# Fitting a nanobody to the strands of a LiaF-like domain

How does a binder grip a surface that is part oily and part polar? This site mixes beta strands, which offer backbone groups and small or aromatic side chains, with loops bearing acidic residues. A binder must cover the nonpolar patches while replacing the hydrogen bonds that polar groups lose when water is pushed aside.

The target is the cell wall-active antibiotics response LiaF-like C-terminal domain-containing protein of Corynebacterium durum, possibly just one domain of it.

Target sequence: MFQGSIDVSTSDANALDENYAVSNGQVTLNLQDLKPLDKDKTVNVYVDVGTVSVTLPDDVPVEMTAKDSVTLTTPSHKTYNESASGKKLTLNVQVNNGPVTIAE

Starting nanobody: EVQLVESGGGLVQAGGSLRLSCAASGFTVSDADMYWYRQAPGKQRVVVASIHKSGNTYYSNSVKGRFTISRDNAKNTVYLQMNSLKPEDTAVYYCARLRIGPGDLKYHWGQGTQVTVSS

This is the structural model for those sequences.
């Protein structure tokens, strides 16, 4: 049985897509090394059955809304790195059946 | 109106190659995130490859290195080049325009094209 996956690791916000979607499988965003943004950026992530894993940057303001079927059954809205300079990254993450894992 | 028409499927021996085409109308493929999905007999429809507005491409692990998604913006067409085909690649292949809405995915599907890989 096969599942799809999308693995993204980048230091450049211009390399990020606006949307990542997998119906069965996983999406991994490793943004730990992301450089400060010169303009606001929104990234949407959707998985029907599976997982999403996000590693957040240290130096970029992030606004995140996340919903899953495990611990985030009510949509969670959090902000990170509010004191960092530069423009904001907005992450909207949803997994219909499975977890969202967030690492700082 | 949005239409997606797949072509290029057929019967091929293991180790062979096929190129699938997805002709789009009603929108510009370079302005959209475009996907190839497949559905094997008795299985769920699953993503195989995607090409995004940016030009970035993504692949499932089972096809990485063997399949290549591309587009020709002048022809408004998306392609899937399938090399080193295996019997487990046998499926109906669907082209899709996929958008994420609030709390949901929005799909427009083509009719599908059958790929059969014989040993």
């Amino acid at each position: 049985m096969f599942q799809g996956s999308i693995d993204v690791s980048t230091s450049d916000a211009n390399a990020l897509d606006e949307n990542y979607a997998v119906s069965n499988g996983q999406v991994t965003l490793n943004l730990q090394d992301l450089k400060p943004l010169d303009k606001d950026k929104t990234v949407n992530v959707y998985v029907d059955v599976g997982t999403v894993s996000v590693t957040l940057p240290d130096d970029v303001p992030v606004e995140m809304t996340a919903k899953d079927s495990v611990t985030l059954t009510t949509p969670s809205h959090k902000t990170y790195n509010e004191s960092a300079s530069g423009k904001k990254l907005t992450l909207n993450v949803q997994v219909n059946n499975g977890p969202v894992t967030i690492a700082e | 109106e949005v239409q997606l028409v797949e072509s290029g499927g057929g019967l091929v021996q293991a180790g062979g190659s096929l190129r699938l085409s997805c002709a789009a109308s009603g929108f510009t493929v370079s302005d959209a995130d475009m996907y190839w999905y497949r559905q094997a007999p008795g299985k769920q429809r699953v993503v195989v490859a995607s090409i995004h507005k940016s030009g970035n491409t993504y692949y499932s692990n089972s096809v990485k290195g063997r399949f290549t998604i591309s587009r020709d913006n002048a022809k408004n067409t998306v392609y899937l080049q399938m090399n080193s085909l295996k019997p487990e690649d046998t499926a109906v292949y669907y082209c899709a325009r996929l958008r994420i809405g609030p709390g949901d995915l929005k799909y427009h599907w083509g009719q599908g094209t059958q790929v059969t890989v014989s040993s």

All structures and binding outcomes here come from computation, and none is measured. Numbering runs sequentially along each chain and follows no antibody scheme. Each mutant changes the binder and is compared with the baseline, the best design so far.

## 1. Ile100Met

Ile100, in the binder's CDR3 loop, rests against target Asn19, Ala21, Asn44 and Tyr46. True or false: the Ile100Met mutant binds less tightly than the baseline does.

False; predicted binding is roughly equal, and isoleucine stays. Methionine trades target Ala21 for Val45, while binder Tyr35 loses its hydrogen bond to the target backbone. The flexible chain seems to rearrange contacts without net benefit.

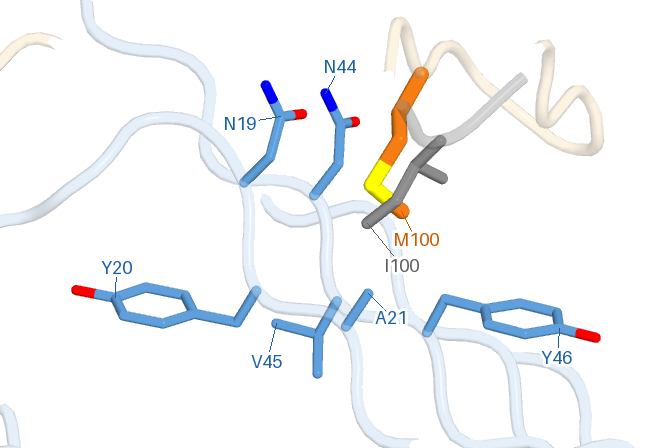
Ile100Met, with the old side chain gray, the new one orange, and target residues including Asn19, Ala21 and Tyr46 blue. The close-ups each come from a single predicted structure, whose polar contacts are dashed; the discussion ignores those that don't recur across predictions.

## 2. Leu105Phe

Leu105 in CDR3 touches target Tyr46. Is Leu105Phe an upgrade over the baseline?

Yes, it is a large predicted upgrade, and the mutation is carried forward. Phenylalanine reaches target Tyr46, Val47 and Asp48. Elsewhere, binder Val47 meets target Ile6, and binder Asn61 and Tyr107 gain hydrogen bonds to target Asp7 and the Ala21 backbone, respectively. The broad ring may help the whole interface settle.

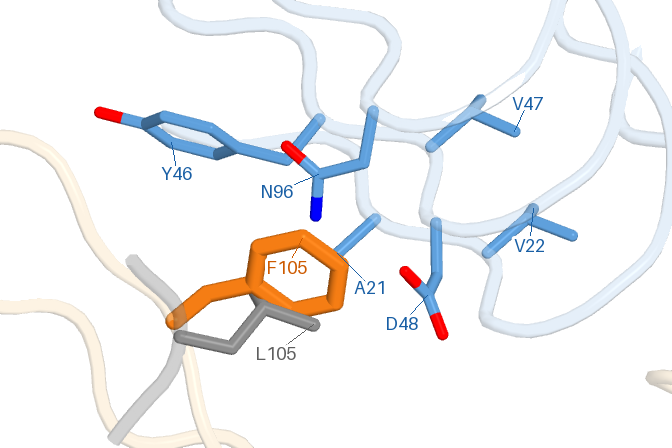
Leu105Phe beside target Tyr46, Val47 and Asp48.

## 3. Tyr35Trp

Tyr35 in CDR1 lies against target Ala21 and hydrogen-bonds to its backbone. What happens to binding in the Tyr35Trp mutant?

It is predicted to fall sharply, so tyrosine stays. No reliable arrangement of the complex emerges. Tryptophan is bulkier and lacks the hydroxyl, so it may match neither the space nor the hydrogen bond.

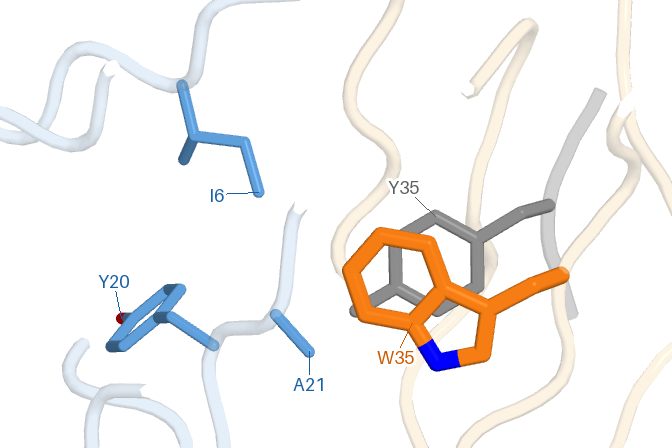
Tyr35Trp beside target Ile6, Tyr20 and Ala21.

## 4. Tyr107Phe

Tyr107 in CDR3 touches target Ser23 and hydrogen-bonds to the backbone of target Ala21. True or false: Tyr107Phe loosens binding relative to the baseline.

False; the mutant is predicted to bind more tightly, and Phe107 joins Phe105 in the baseline. The hydrogen bond disappears, but the ring now lies along target Ala21, Val22 and Ser23. That broader packing apparently outweighs the lost bond.

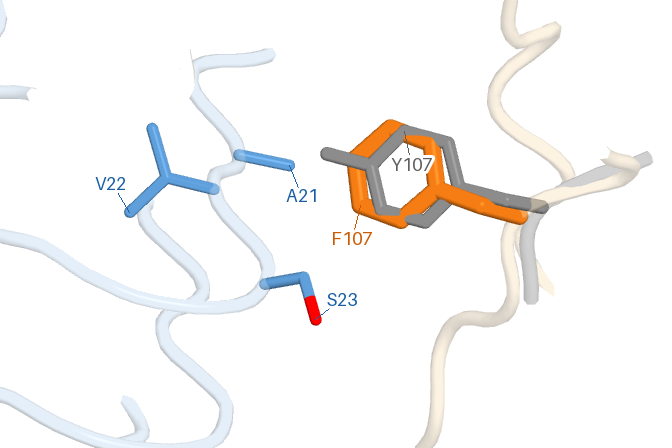
Tyr107Phe beside target Ala21, Val22 and Ser23.

## 5. Tyr58Phe

Tyr58 in CDR2 contacts target Ile6, Val8, Asp17 and Tyr20, hydrogen-bonding to the last two. Is Tyr58Phe an upgrade for binding?

No, it is a predicted downgrade, and tyrosine is kept. The ring still meets target Ile6, Val8 and Tyr20, but both hydrogen bonds vanish. Here, removing a hydroxyl brings no new packing in return, which probably explains the loss.

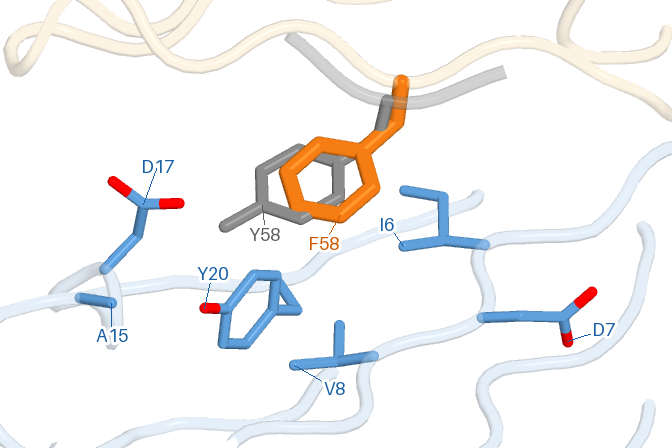
Tyr58Phe among target Ile6, Val8, Asp17 and Tyr20.

## 6. Tyr35Trp with Phe107 present

The baseline now carries Phe107, and its Tyr35 still touches target Ala21 and bonds to that residue's backbone. What does Tyr35Trp do to binding in this setting?

Predicted binding again drops steeply, and the mutation is dropped. Tryptophan contacts target Ala21 but makes no hydrogen bond, suggesting that a larger ring cannot replace a well-placed hydroxyl.

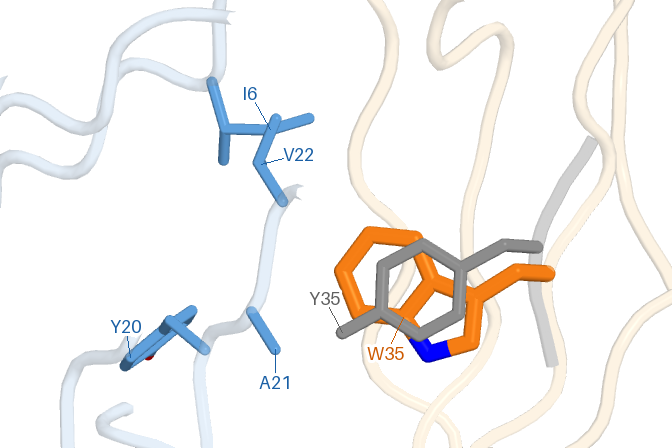
Tyr35Trp with target Ile6, Tyr20, Ala21 and Val22.

## 7. Ile100Tyr

In the current baseline, Ile100 of CDR3 touches target Asn19 and Tyr46. True or false: the Ile100Tyr mutant binds less tightly.

True, it is predicted to bind less tightly, so isoleucine remains. Tyrosine finds no consistent contact with the target. Since methionine is tolerated, this spot may suit an aliphatic chain better than a rigid ring.

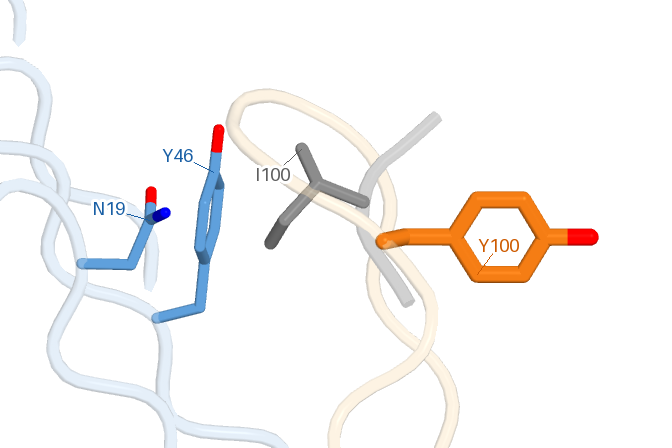
Ile100Tyr near target Asn19 and Tyr46.

## 8. Phe105Ile

Phe105 in CDR3 now spans target Ala21, Tyr46, Val47 and Asp48. Does Phe105Ile improve on the baseline?

No, it is a large computed downgrade, and phenylalanine stays. Isoleucine reaches only target Tyr46, and binder Gln44 loses touch with target Asn24. Being hydrophobic seems insufficient without the ring's reach.

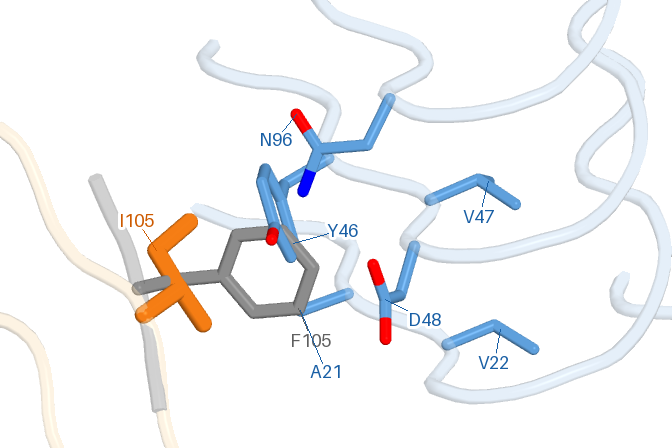
Phe105Ile beside target Ala21, Tyr46, Val47 and Asp48.

## 9. His52Val

His52 in CDR2 sits against target Asp17 and Tyr20 and hydrogen-bonds to the backbone of target Asn19. What happens to binding with His52Val?

It is expected to go far down, so histidine is retained. The mutant cannot be placed on the target with confidence. Valine's short side chain cannot form a hydrogen bond, a plausible handicap here.

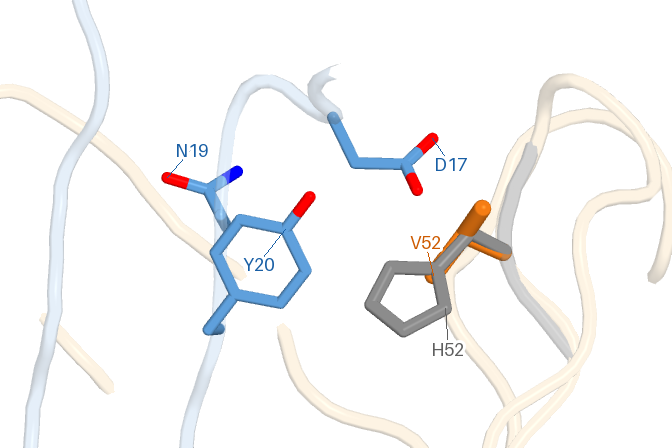
His52Val laid onto the earlier design's pose, with target Asp17, Asn19 and Tyr20.

## 10. Tyr35Val

Tyr35 reaches from CDR1 to target Ala21 and its backbone. True or false: the smaller side chain of Tyr35Val weakens binding.

True, predicted binding is far weaker, and the baseline holds. How this mutant would sit is uncertain, but valine probably falls short of the strand, and it has no hydroxyl to offer.

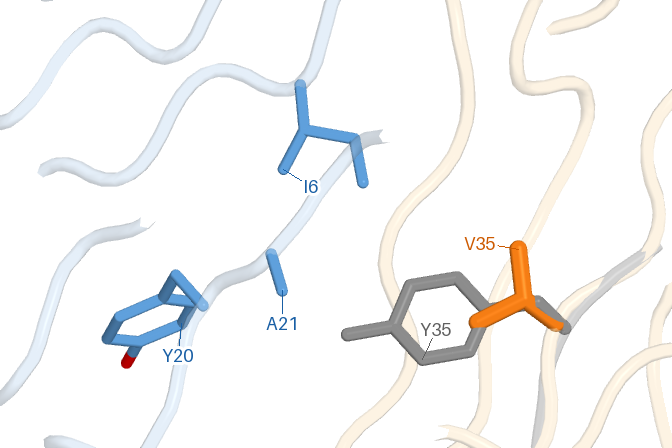
Tyr35Val overlaid on the earlier design's pose, with target Ile6, Tyr20 and Ala21.

## 11. Tyr58Asp

Tyr58 in CDR2 covers target Ile6 and Val8 while bonding to target Asp17 and Tyr20. Is Tyr58Asp an upgrade?

No, it is a modelled downgrade and is set aside. Aspartate packs only against target Ile6 and brings its negative charge close to target Asp17. Lost packing, lost hydrogen bonds and repulsion could all contribute.

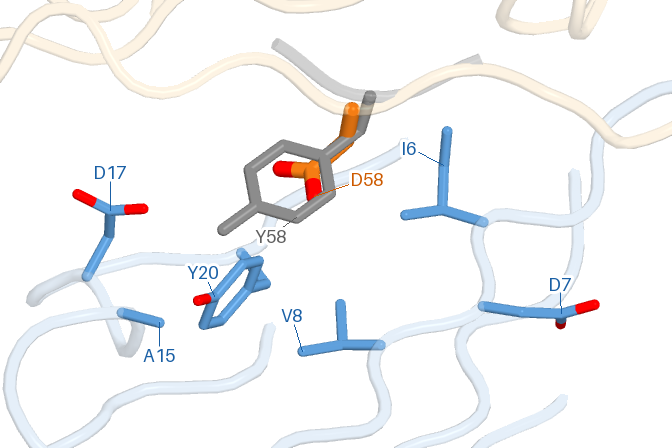
Tyr58Asp among target Ile6, Val8, Asp17 and Tyr20.

## 12. His52Lys

His52 in CDR2 touches the target's acidic Asp17, along with its Tyr20 and Asn19 backbone. How does binding respond to the positive charge of His52Lys?

It falls a long way in the prediction, so histidine stays. No trustworthy bound structure results. An opposite charge looks attractive, but flexible lysine may be unable to reproduce the compact ring's fit.

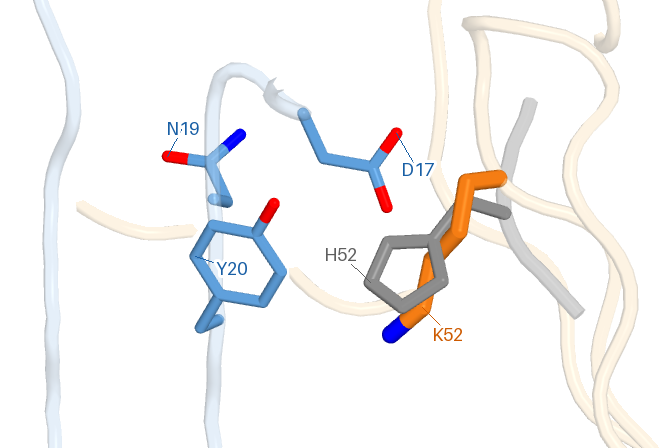
His52Lys near target Asp17, Asn19 and Tyr20.

## 13. Phe107Asn

Phe107 in CDR3 lies along target Ala21, Val22 and Ser23. True or false: the Phe107Asn mutant binds less tightly than the baseline.

True, and by a wide predicted margin, so phenylalanine remains. The mutant's position on the target is unresolved. A small polar amide presumably cannot cover the strand as the ring does.

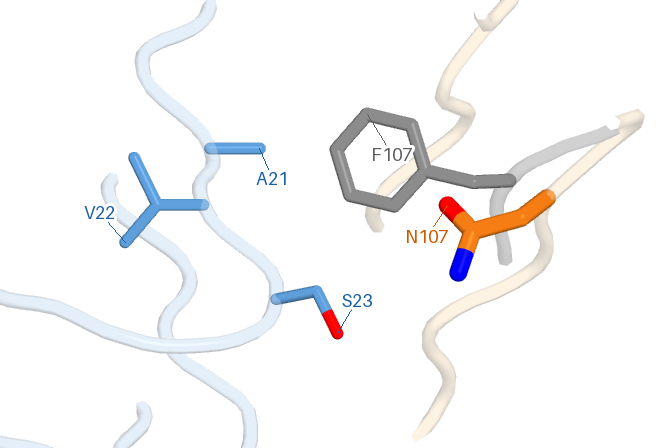
Phe107Asn laid onto the earlier design's pose, with target Ala21, Val22 and Ser23.

## 14. Asn56Gly

Asn56 in CDR2 rests on target Asp17 and hydrogen-bonds both to it and to the backbone of target Ala15. Is Asn56Gly a step up for binding?

No, it is a large predicted step down, and asparagine is kept. Glycine only grazes target Asp17. Binder Val47 and Phe105 gain contacts with target Ser5 and Val22, respectively, but these apparently cannot repay the lost hydrogen bonds.

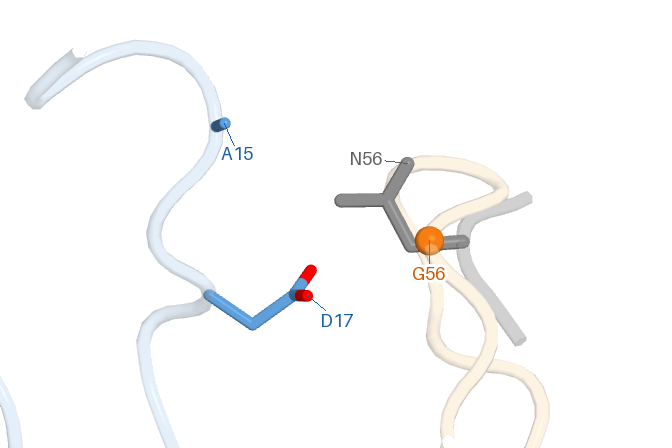
Asn56Gly beside target Ala15 and Asp17.

## 15. Tyr35Phe

Tyr35 in CDR1 offers target Ala21 both packing and a hydrogen bond. What happens to binding when Tyr35Phe removes only the hydroxyl?

It is predicted to go down, and tyrosine stays. Phenylalanine loses the bond and scarcely reaches target Ala21. The penalty is milder than with valine or tryptophan, suggesting that ring size and hydroxyl both matter.

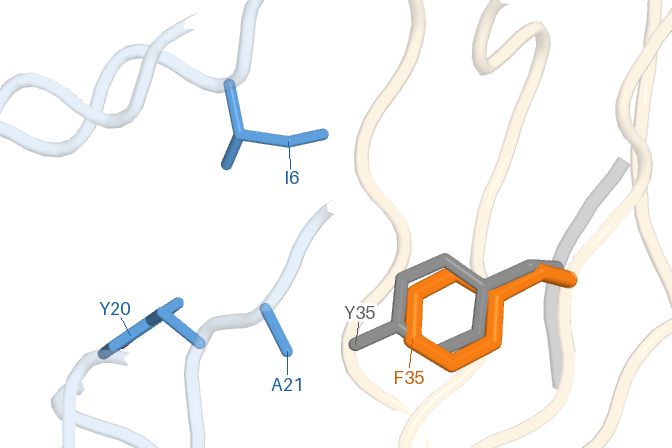
Tyr35Phe beside target Ile6, Tyr20 and Ala21.

## 16. Phe107His

Phe107 in CDR3 covers the target strand from Ala21 to Ser23. True or false: exchanging rings through Phe107His makes binding less tight.

True, computed binding is much weaker, leaving the baseline unchanged. No convincing complex appears. Histidine, like asparagine, is smaller and more polar than phenylalanine, so this position seems to favor a broad nonpolar face.

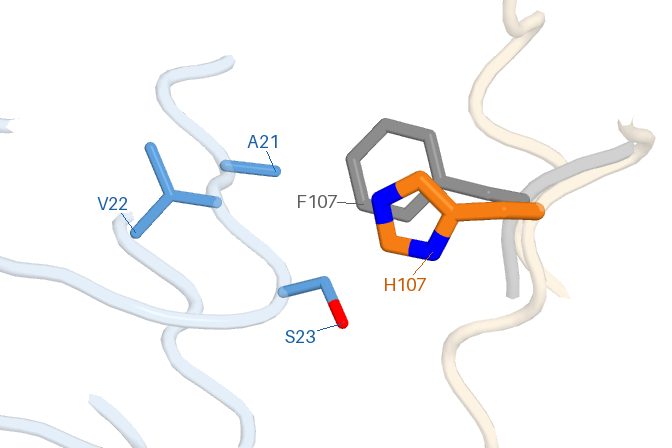
Phe107His overlaid on the earlier design's pose, with target Ala21, Val22 and Ser23.

## 17. Phe105Leu

Phe105 in CDR3 contacts target Ala21, Tyr46, Val47 and Asp48. With binder Phe107 in place, is the reversion Phe105Leu an upgrade?

No, it is a steep predicted downgrade and is not kept. Leucine touches target Tyr46 and Asp48 but misses the other two. The binder's ring at 107 does not appear to make the one at 105 dispensable.

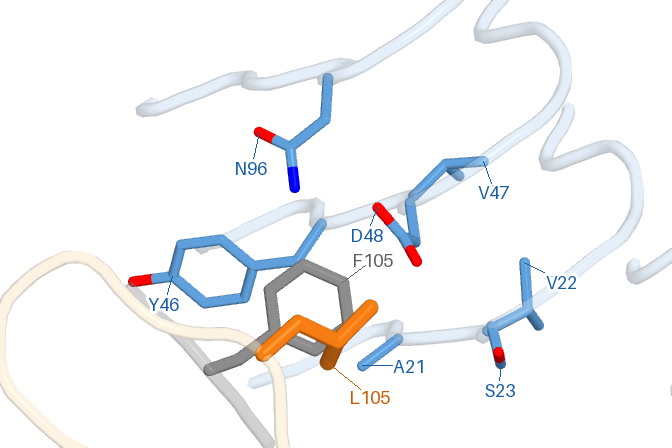
Phe105Leu beside target Ala21, Tyr46, Val47 and Asp48.

## 18. His52Arg

His52 in CDR2 meets target Asp17 and Tyr20 and bonds to the target's Asn19 backbone. Where does binding go with His52Arg?

Far down, according to the prediction, so histidine remains. Yet arginine keeps those interactions and adds a salt bridge to target Asp17, while binder Val47 and Ser60 gain contact with target Ser5. The contacts do not explain this result.

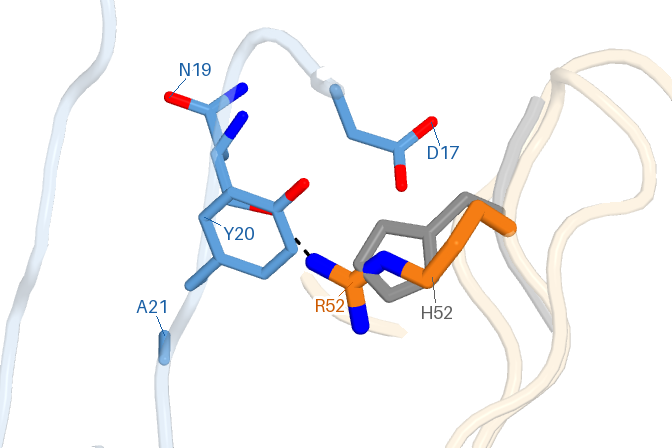
His52Arg near target Asp17, Asn19, Tyr20 and Ala21.

## 19. Phe105Ser

Phe105 in CDR3 bridges target Ala21 and the target stretch from Tyr46 to Asp48. True or false: the Phe105Ser mutant holds the target less tightly.

True, its predicted hold is far weaker, and phenylalanine stays. Serine merely brushes target Tyr46. Like leucine and isoleucine, it probably lacks the broad surface needed to span this patch.

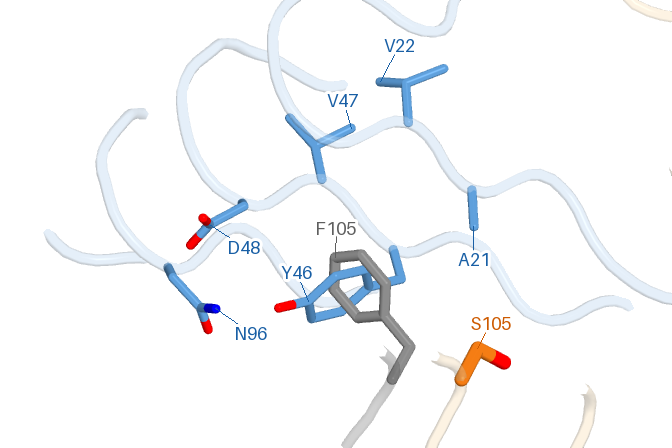
Phe105Ser beside target Ala21, Tyr46, Val47 and Asp48.

## What this target wants

The best design overall carries Leu105Phe and Tyr107Phe. It is predicted to bind far better than the starting nanobody, with moderate confidence in the modelled interface.

Final nanobody: EVQLVESGGGLVQAGGSLRLSCAASGFTVSDADMYWYRQAPGKQRVVVASIHKSGNTYYSNSVKGRFTISRDNAKNTVYLQMNSLKPEDTAVYYCARLRIGPGDFKFHWGQGTQVTVSS

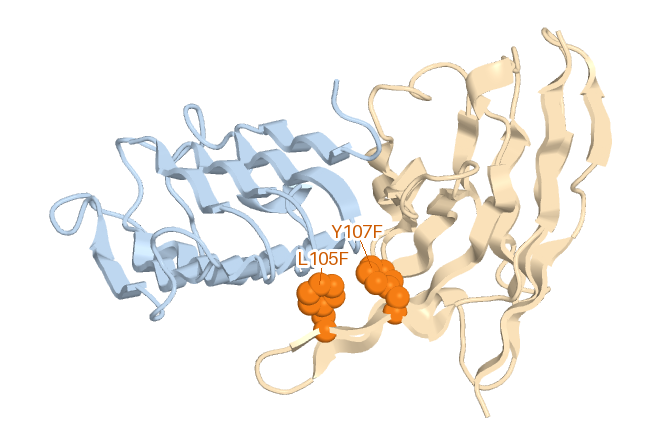
The final complex, with the target pale blue, the binder pale orange, and the Leu105Phe and Tyr107Phe side chains as orange spheres.

The predictions favor broad nonpolar rings in CDR3: Phe105 over target Ala21 and Tyr46 to Asp48, and Phe107 along target Ala21 to Ser23. Binder position 100 accepts isoleucine or methionine more readily than tyrosine.

Elsewhere they favor precisely placed hydrogen bonds. Binder Tyr35, His52 and Asn56 engage the target backbone at Ala21, Asn19 and Ala15, respectively, while binder Tyr58 bonds to target Asp17 and Tyr20. In the model, binder Lys53 also pairs with target Glu18, binder Ser54 bonds to target Asp17, and framework residues meet target Ser23 and Asn24, though no mutant tests these positions.

The predictions argue against smaller or more polar side chains at binder positions 105 and 107, resizing Tyr35, removing the hydroxyl of Tyr35 or Tyr58, and trimming Asn56 to glycine. Near target Asp17, they disfavor both an acid at binder position 58 and a long basic chain at 52, preferring tyrosine and histidine, whose rings combine packing with hydrogen bonding.